# Designing a minibinder for Flavobacterium peptidase E

The target, peptidase E from Flavobacterium or possibly one domain of it: MKQMVKFIFLISMVFGLSGAGAHKFYVAVFQMDYVADKNVIQMTSRVFIDDLENAFKEEYKKKFYLGTSKELPEAKKYIEAYFLENIEVDINGKPTTIKYLGREVEEDVLVCYYTIPTPNTIELLEIKNTTLFGTYEEQENMMHININNNKKSLLLTFNNPKGLLKY

The starting binder, with 76 residues in three helices: MEDLQELLKEILSAILEYFARRLKEAVKKGEITEEEAKRALKGLKQFFHFILRDITPDEAFEERFEELEEEEEEEQ

The two are predicted to dock like this:
């Protein structure tokens, strides 16, 4: 019962947030779905817009106004470069090329869309994801990976930024 | 099908309301700042998305990927 385990985890989170230690929610969510008949992994990232803006402010010393009507025209290039620099995916021991497709805003979250070409079979998947680790040491990158009807999750952190899955 | 998804959304909504009230009380008591409460609430919403994605059909995302690929080709 994977969903009961997640529900219990959620309840534990609510109890933790009611306590003194509930202040450190720096999280992003990544979804990867293998589409076998297209030989591609479809990936999305969900990152808080203000967290990404802070990362860009630290690195580039300017504000991009991400997700607003005043967003700088060059923001697309920086967003694409940032995620392609911080996410590495190896399939069957070989590096892949992540293609950025576009983005949209959902409330306070920036949702980005990517594709990753795959071989005909996926036997080994290695993911390194360092998104926002340079800005927030508390950041947690939650990966949900669906390959061949096998759903697995990874929690990537500053001290453990890489995961390996066998199929 | 829709009954189970609707029930889960109602449960998650109730949990959000409960948690929001508890955070509001903690801010009034000076136990946390308003900024800390906002951070906690947005984090909880992100975890809800992570949980809901596990049970949500992927068709909507596949359509969005197709739309984005078509938009890129048309700009050629």
């Amino acid at each position: 019962m994977k969903q009961m385990v997640k529900f219990i985890f959620l309840i534990s989170m609510v109890f933790g947030l009611s306590g003194a230690g509930a202040h450190k929610f720096y999280v992003a969510v990544f979804q990867m779905d293998y589409v076998a008949d297209k030989n591609v992994i479809q990936m999305t990232s969900r990152v808080f817009i203000d967290d990404l803006e802070n990362a860009f402010k630290e690195e580039y010393k300017k504000k991009f106004y991400l997700g607003t009507s005043k967003e700088l025209p060059e923001a697309k290039k920086y967003i694409e470069a940032y995620f392609l620099e911080n996410i590495e995916v190896d399939i069957n021991g070989k590096p892949t090329t992540i293609k950025y497709l576009g983005r949209e805003v959902e409330e306070d979250v920036l949702v980005c869309y990517y594709t990753i070409p795959t071989p005909n079979t996926i036997e080994l998947l290695e993911i390194k994801n360092t998104t926002l680790f340079g800005t927030y040491e508390e950041q947690e990158n939650m990966m949900h990976i669906n390959i061949n009807n096998n759903k697995k999750s990874l929690l990537l952190t500053f001290n453990n930024p890489k995961g390996l899955l066998k199929y | 099908m829709e009954d189970l998804q609707e029930l889960l959304k109602e449960i998650l909504s109730a949990i959000l309301e409960y948690f929001a009230r508890r955070l509001k009380e903690a801010v009034k008591k000076g136990e946390i700042t308003e900024e800390e409460a906002k951070r906690a609430l947005k984090g909880l919403k992100q975890f809800f998305h992570f949980i809901l994605r596990d049970i949500t059909p992927d068709e909507a995302f596949e359509e969005r990927f197709e739309e984005l690929e078509e938009e890129e080709e048309e700009e050629q």

The site combines a hydrophobic target helix (Leu10, Met13, Val14) with strands bearing Val27, Val29, Arg46, Phe48, Tyr113 and Met142, bordered by charges such as Asp50 and Asp51. Binder helix 2 crosses the middle, with helices 1 and 3 on either side.

All structures and effects here come from comparing computed predictions, not from measurements. Each design is judged against the baseline, the best design up to that point.

## The acidic patch and helix 3

Does L12A/R39K make a better binder than the start? No, it is predicted to be far poorer. Binder Leu12, in helix 1, only grazes target Leu10. Arg39, in helix 2, lies against target Phe25 and Tyr26, hydrogen-bonds to the Phe25 backbone and pairs with Asp51. Lysine keeps the charge but lacks arginine's broad hydrogen-bonding head, which may matter. The variant has no reliable placement, however, and either replacement could be responsible.

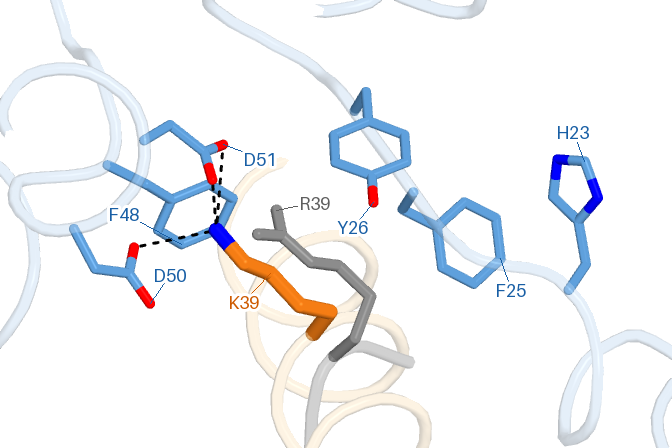
R39K near target Phe25, Tyr26 and Asp51, with the old side chain gray, the new one orange and target residues blue. Each close-up shows one of several predicted models, with close polar atoms joined by dashes; the description keeps to bonds found in a majority of the models.

Should F61D be kept or cut? Keep it; predicted binding improves. Binder Phe61, in helix 3, rests on target Thr44. Aspartate instead forms a salt bridge with target Arg46 and a hydrogen bond with Tyr113, while binder Asp58 also reaches Arg46. These pairings appear to outweigh nearby negative Glu106 and the hydrogen bonds Arg46 loses to binder Gln46 and His49. F61D enters the baseline.

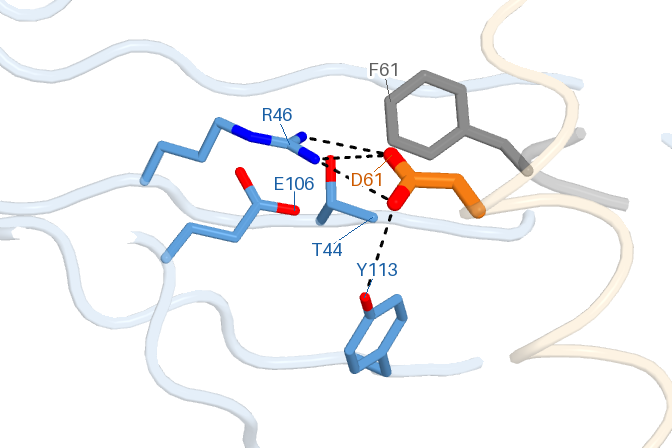
F61D with target Thr44, Arg46, Glu106 and Tyr113.

How does E69W affect binding? Negatively, by prediction. Binder Glu69, farther along helix 3, pairs with target Lys38, hydrogen-bonds to Gln42 and touches Thr115. Tryptophan is bulky and uncharged, a likely mismatch for this polar spot, and the complex cannot be modelled with confidence.

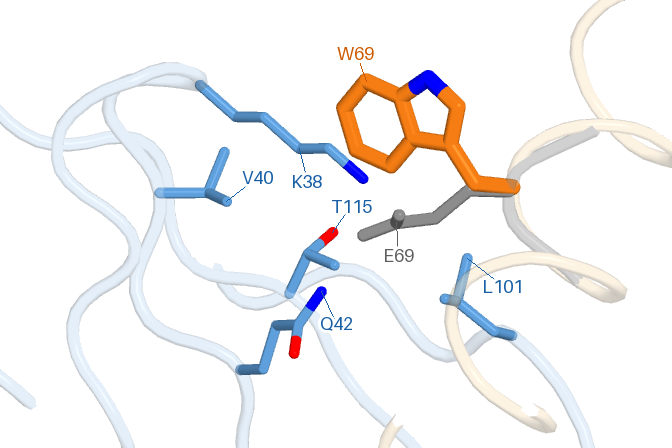
E69W with target Lys38, Gln42 and Thr115.

## The central helix and its flanks

Is Q46I/F50K a better binder than the baseline? No, it is expected to be much poorer. In helix 2, Gln46 covers target Val27, Val29 and Phe48 and hydrogen-bonds to the Arg46 backbone. Binder Phe50 sits against target Val29, Met142, Met143 and His144. Isoleucine cannot make that side-chain hydrogen bond, and lysine brings charge to a largely nonpolar surface. With no dependable structure, their effects cannot be separated.

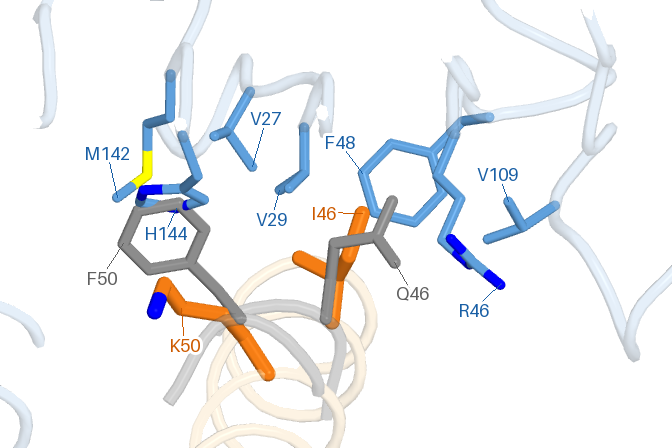
Q46I/F50K with target Val27, Val29, Phe48, Met142 and His144.

What is the call on I55R/F65M? Cut it; computed binding worsens. At the end of helix 2, Ile55 brushes target Gln3, and arginine merely brushes Gln31 and Lys151. In helix 3, Phe65 spans target Gln42, Met43, Thr44, Leu101 and Tyr113, of which methionine retains Gln42 and Tyr113. The smaller footprint might contribute, but so might the new charge at binder position 55.

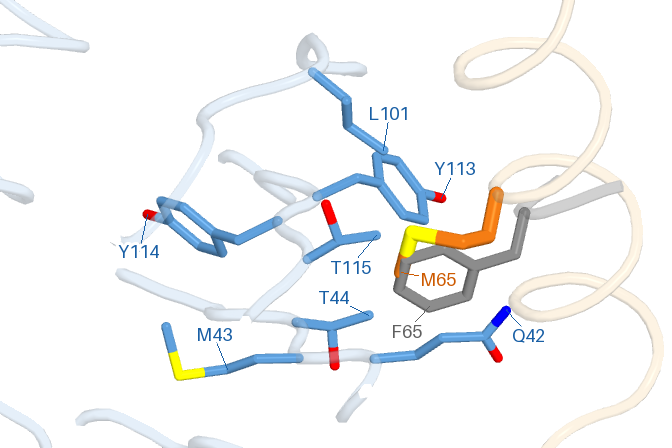
F65M with target Gln42, Met43, Thr44, Leu101 and Tyr113.

What impact does K42R/G43S have? A large positive one on predicted binding. Binder Lys42, in helix 2, leans on target Phe48 and pairs with Asp50. Arginine keeps both and adds salt bridges to Asp51 and Asp108, its forked head suiting clustered acids. Next door, Gly43 scarcely meets the target, whereas serine nestles against Phe25 and hydrogen-bonds to its backbone. Either or both may explain the gain, and both join the baseline.

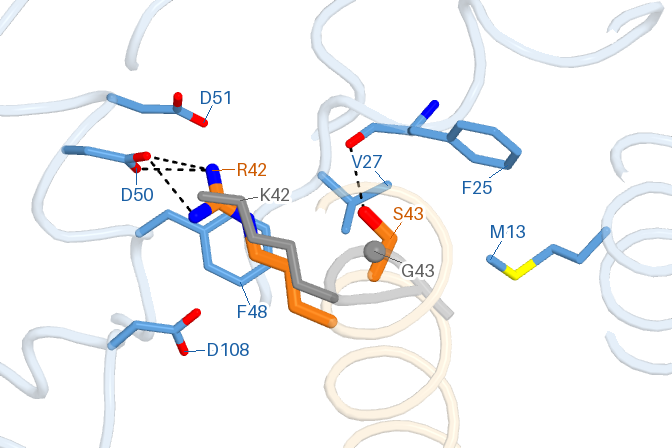
K42R/G43S with target Phe25, Phe48, Asp50, Asp51 and Asp108.

Does F47W/L68W improve on this baseline? No, it is modelled as a far poorer binder. Phe47, in helix 2, meets target Phe9, Leu10 and Met142; tryptophan trades Phe9 for Met13. Leu68, in helix 3, meets target Leu101 and Tyr113; tryptophan extends to Gly102 and Arg103. Meanwhile, binder Asp61 loses its hold on Tyr113. The larger rings may disturb the fit despite reaching new surface.

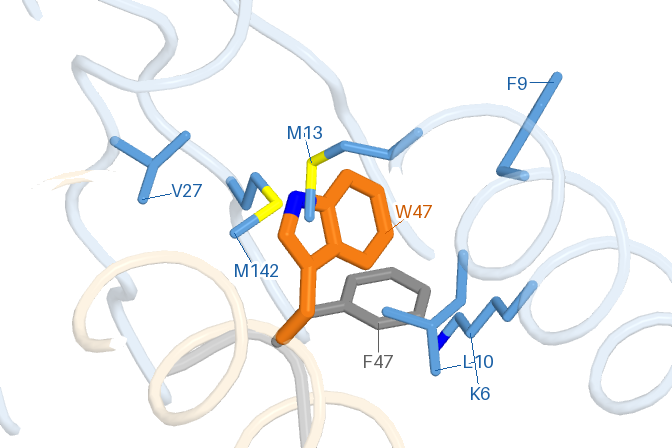
F47W with target Phe9, Leu10, Met13 and Met142.

Is D54H one to keep or cut? Cut; predicted binding falls sharply. Binder Asp54, late in helix 2, pairs with target Lys6 and hydrogen-bonds to Gln3, His144 and, through the backbone, Lys151. Histidine preserves the links to His144 and Lys151 but loses Lys6 and Gln3. This suggests that negative charge matters between these target lysines.

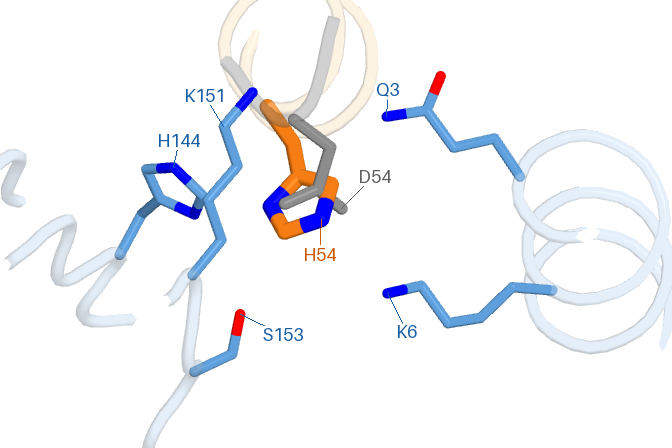
D54H with target Gln3, Lys6, His144 and Lys151.

How does R22N/R42F bear on binding? The computed effect is strongly negative. Binder position 22, in helix 1, has no lasting target contact with either side chain. At position 42, phenylalanine touches target Val29 and Phe48 but forfeits the salt bridges to Asp50, Asp51 and Asp108. The binder shifts, and Ser43 loses its hydrogen bond to target Phe25. Lost charge pairing is the likelier cause, though it is not tested alone.

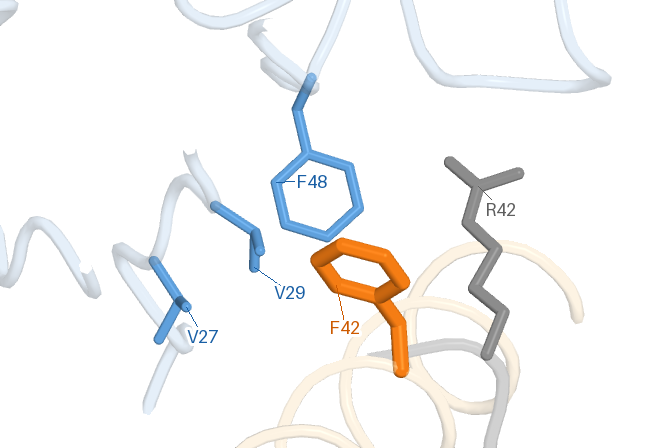
R42F with target Val27, Val29 and Phe48, the old binder laid onto the new pose.

Is Q46L/F65L a better binder? Yes, it is predicted to be better. Binder Leu46 gives up glutamine's hydrogen bond but lies across target Val27, Ala28, Val29, Arg46 and Phe48, a plausible match for this mostly hydrophobic strand surface. Binder Leu65 retains only target Gln42 and Tyr113, as methionine does, so the full phenylalanine footprint seems dispensable. Neither replacement can be credited alone, and both enter the baseline.

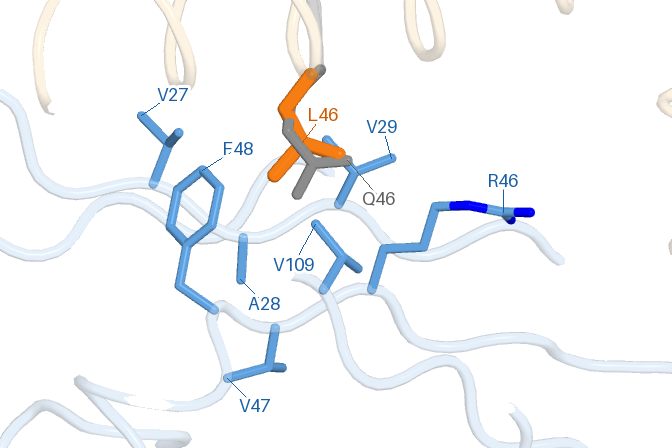
Q46L with target Val27, Ala28, Val29, Arg46 and Phe48.

## Along the binding face of helix 2

Should L44M/F47L stay or go? It should go; modelled binding worsens. Binder Leu44 lightly touches target Leu10 and Leu17, while methionine settles against Leu10, Val14 and Phe25. At binder position 47, leucine keeps target Met13 and Met142 and gains Phe25, but leaves Phe9 and Leu10. Binder Arg39 also loses its hydrogen bond to the Phe25 backbone. The new hydrophobic contacts apparently fail to repay these losses.

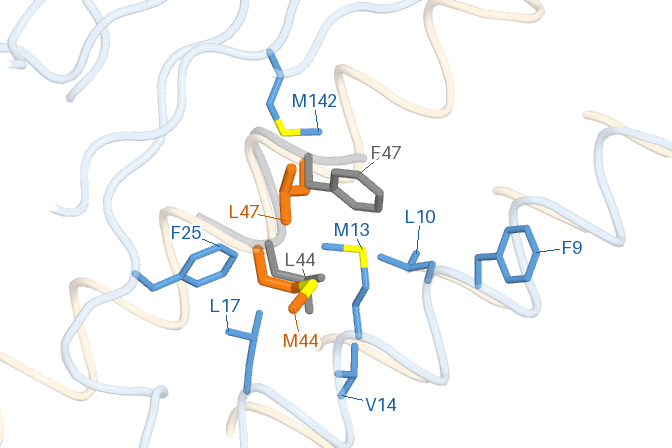
L44M/F47L with target Phe9, Leu10, Met13, Val14, Phe25 and Met142.

What does R39N/I51E do to binding? It is expected to weaken it greatly. Binder Asn39 still touches target Tyr26 but loses Phe25 and Asp51. Ile51 only skims target Lys6; glutamate makes a backbone hydrogen bond there and places its charge against nonpolar Phe9 and Met142. The binder moves, and Leu46 loses target Ala28 and Arg46. Both replacements look chemically unfavorable.

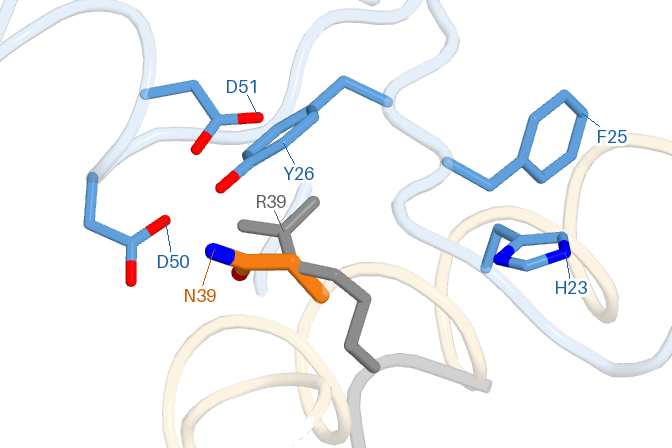
R39N with target Phe25, Tyr26, Asp50 and Asp51.

Does R39Q/R53Q outdo the baseline? No, its predicted binding is far poorer. Binder Gln39 makes only glancing contact with target Lys24 and Tyr26, losing the Phe25 hydrogen bond and Asp51 salt bridge. Binder Gln53 touches target Gln31 and His144 just as arginine does. The contacts therefore point to position 39, although removing the charge at 53 could also count.

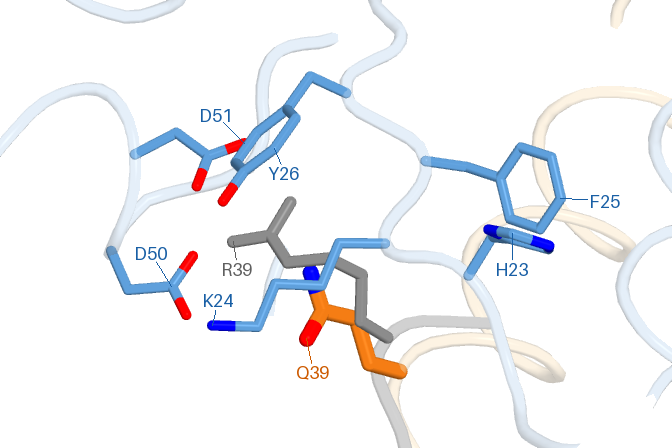
R39Q with target Lys24, Phe25, Tyr26 and Asp51.

Keep or cut L46F? Cut; computed binding drops steeply. Binder Phe46 reaches all of leucine's target partners plus Val109, but the binder is displaced. Its Arg39 comes away from target Phe25, and its His49 from target Arg46. The ring is probably too large to fit while the neighboring contacts hold.

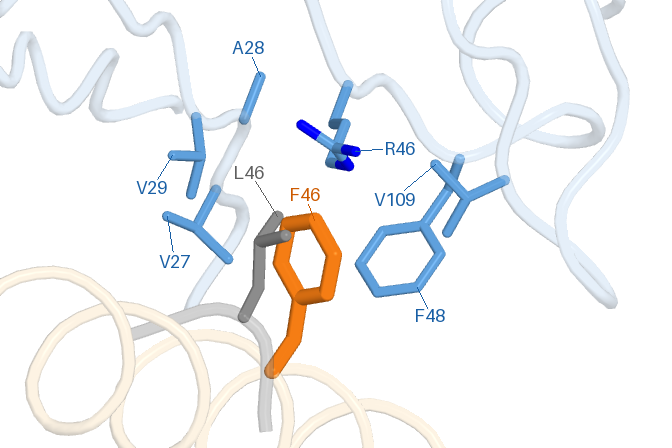
L46F with target Val27, Ala28, Val29, Arg46, Phe48 and Val109.

What is the impact of F50G? Negative, according to the prediction. Binder Phe50 covers target Val29, Met142, Met143 and His144, whereas glycine barely reaches the surface. Binder Arg39 loses its Phe25 hydrogen bond, and Arg42 its Asp51 salt bridge. Removing the ring likely leaves a gap, and glycine may also loosen the helix.

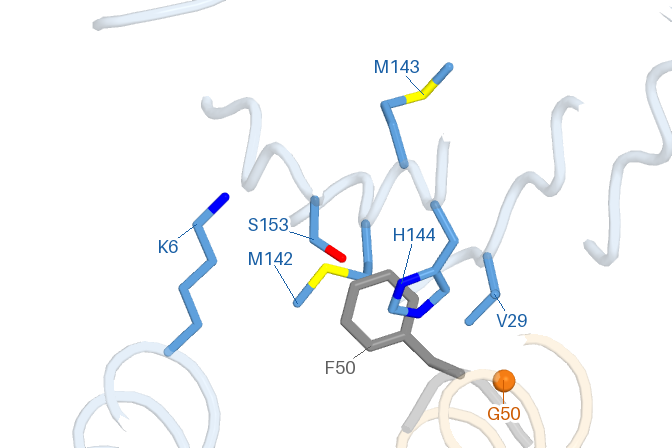
F50G with target Val29, Met142, Met143 and His144.

## What the target asks of a binder

The best design carries K42R/G43S/Q46L/F61D/F65L. It has a confidently modelled interface and is predicted to bind far better than the start.

Its sequence: MEDLQELLKEILSAILEYFARRLKEAVKKGEITEEEAKRALRSLKLFFHFILRDITPDEADEERLEELEEEEEEEQ

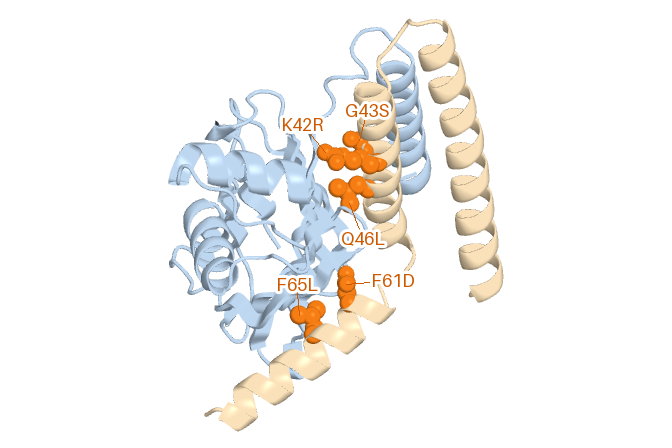
The final complex, with the target pale blue, the binder pale orange and side chains that differ from the start as orange spheres.

The predictions favor a central helix with a hydrophobic middle and matched charges at its ends. At one end, binder Arg39 and Arg42 face the target's aspartates, and Ser43 bonds to its Phe25 backbone. At the other, binder Asp54 pairs with target Lys6. Between them, the favored side chains are leucine at 46 over target Val27 and Val29, and phenylalanines at 47 and 50 around target Met142.

In helix 3, the predictions favor aspartate at 61 for target Arg46 and Tyr113, glutamate at 69 for target Lys38, and leucines at 65 and 68 against Tyr113.

They argue against adding bulk at binder position 46, removing the ring at 50, or giving up the acids at 54 and 69. From paired replacements, and so less certainly, they also discourage replacing Arg39, making 42 aromatic, resizing 47, enlarging 68 or putting charge at 50 or 51. Extra contact is of little predicted value when it displaces the surrounding salt bridges and hydrogen bonds.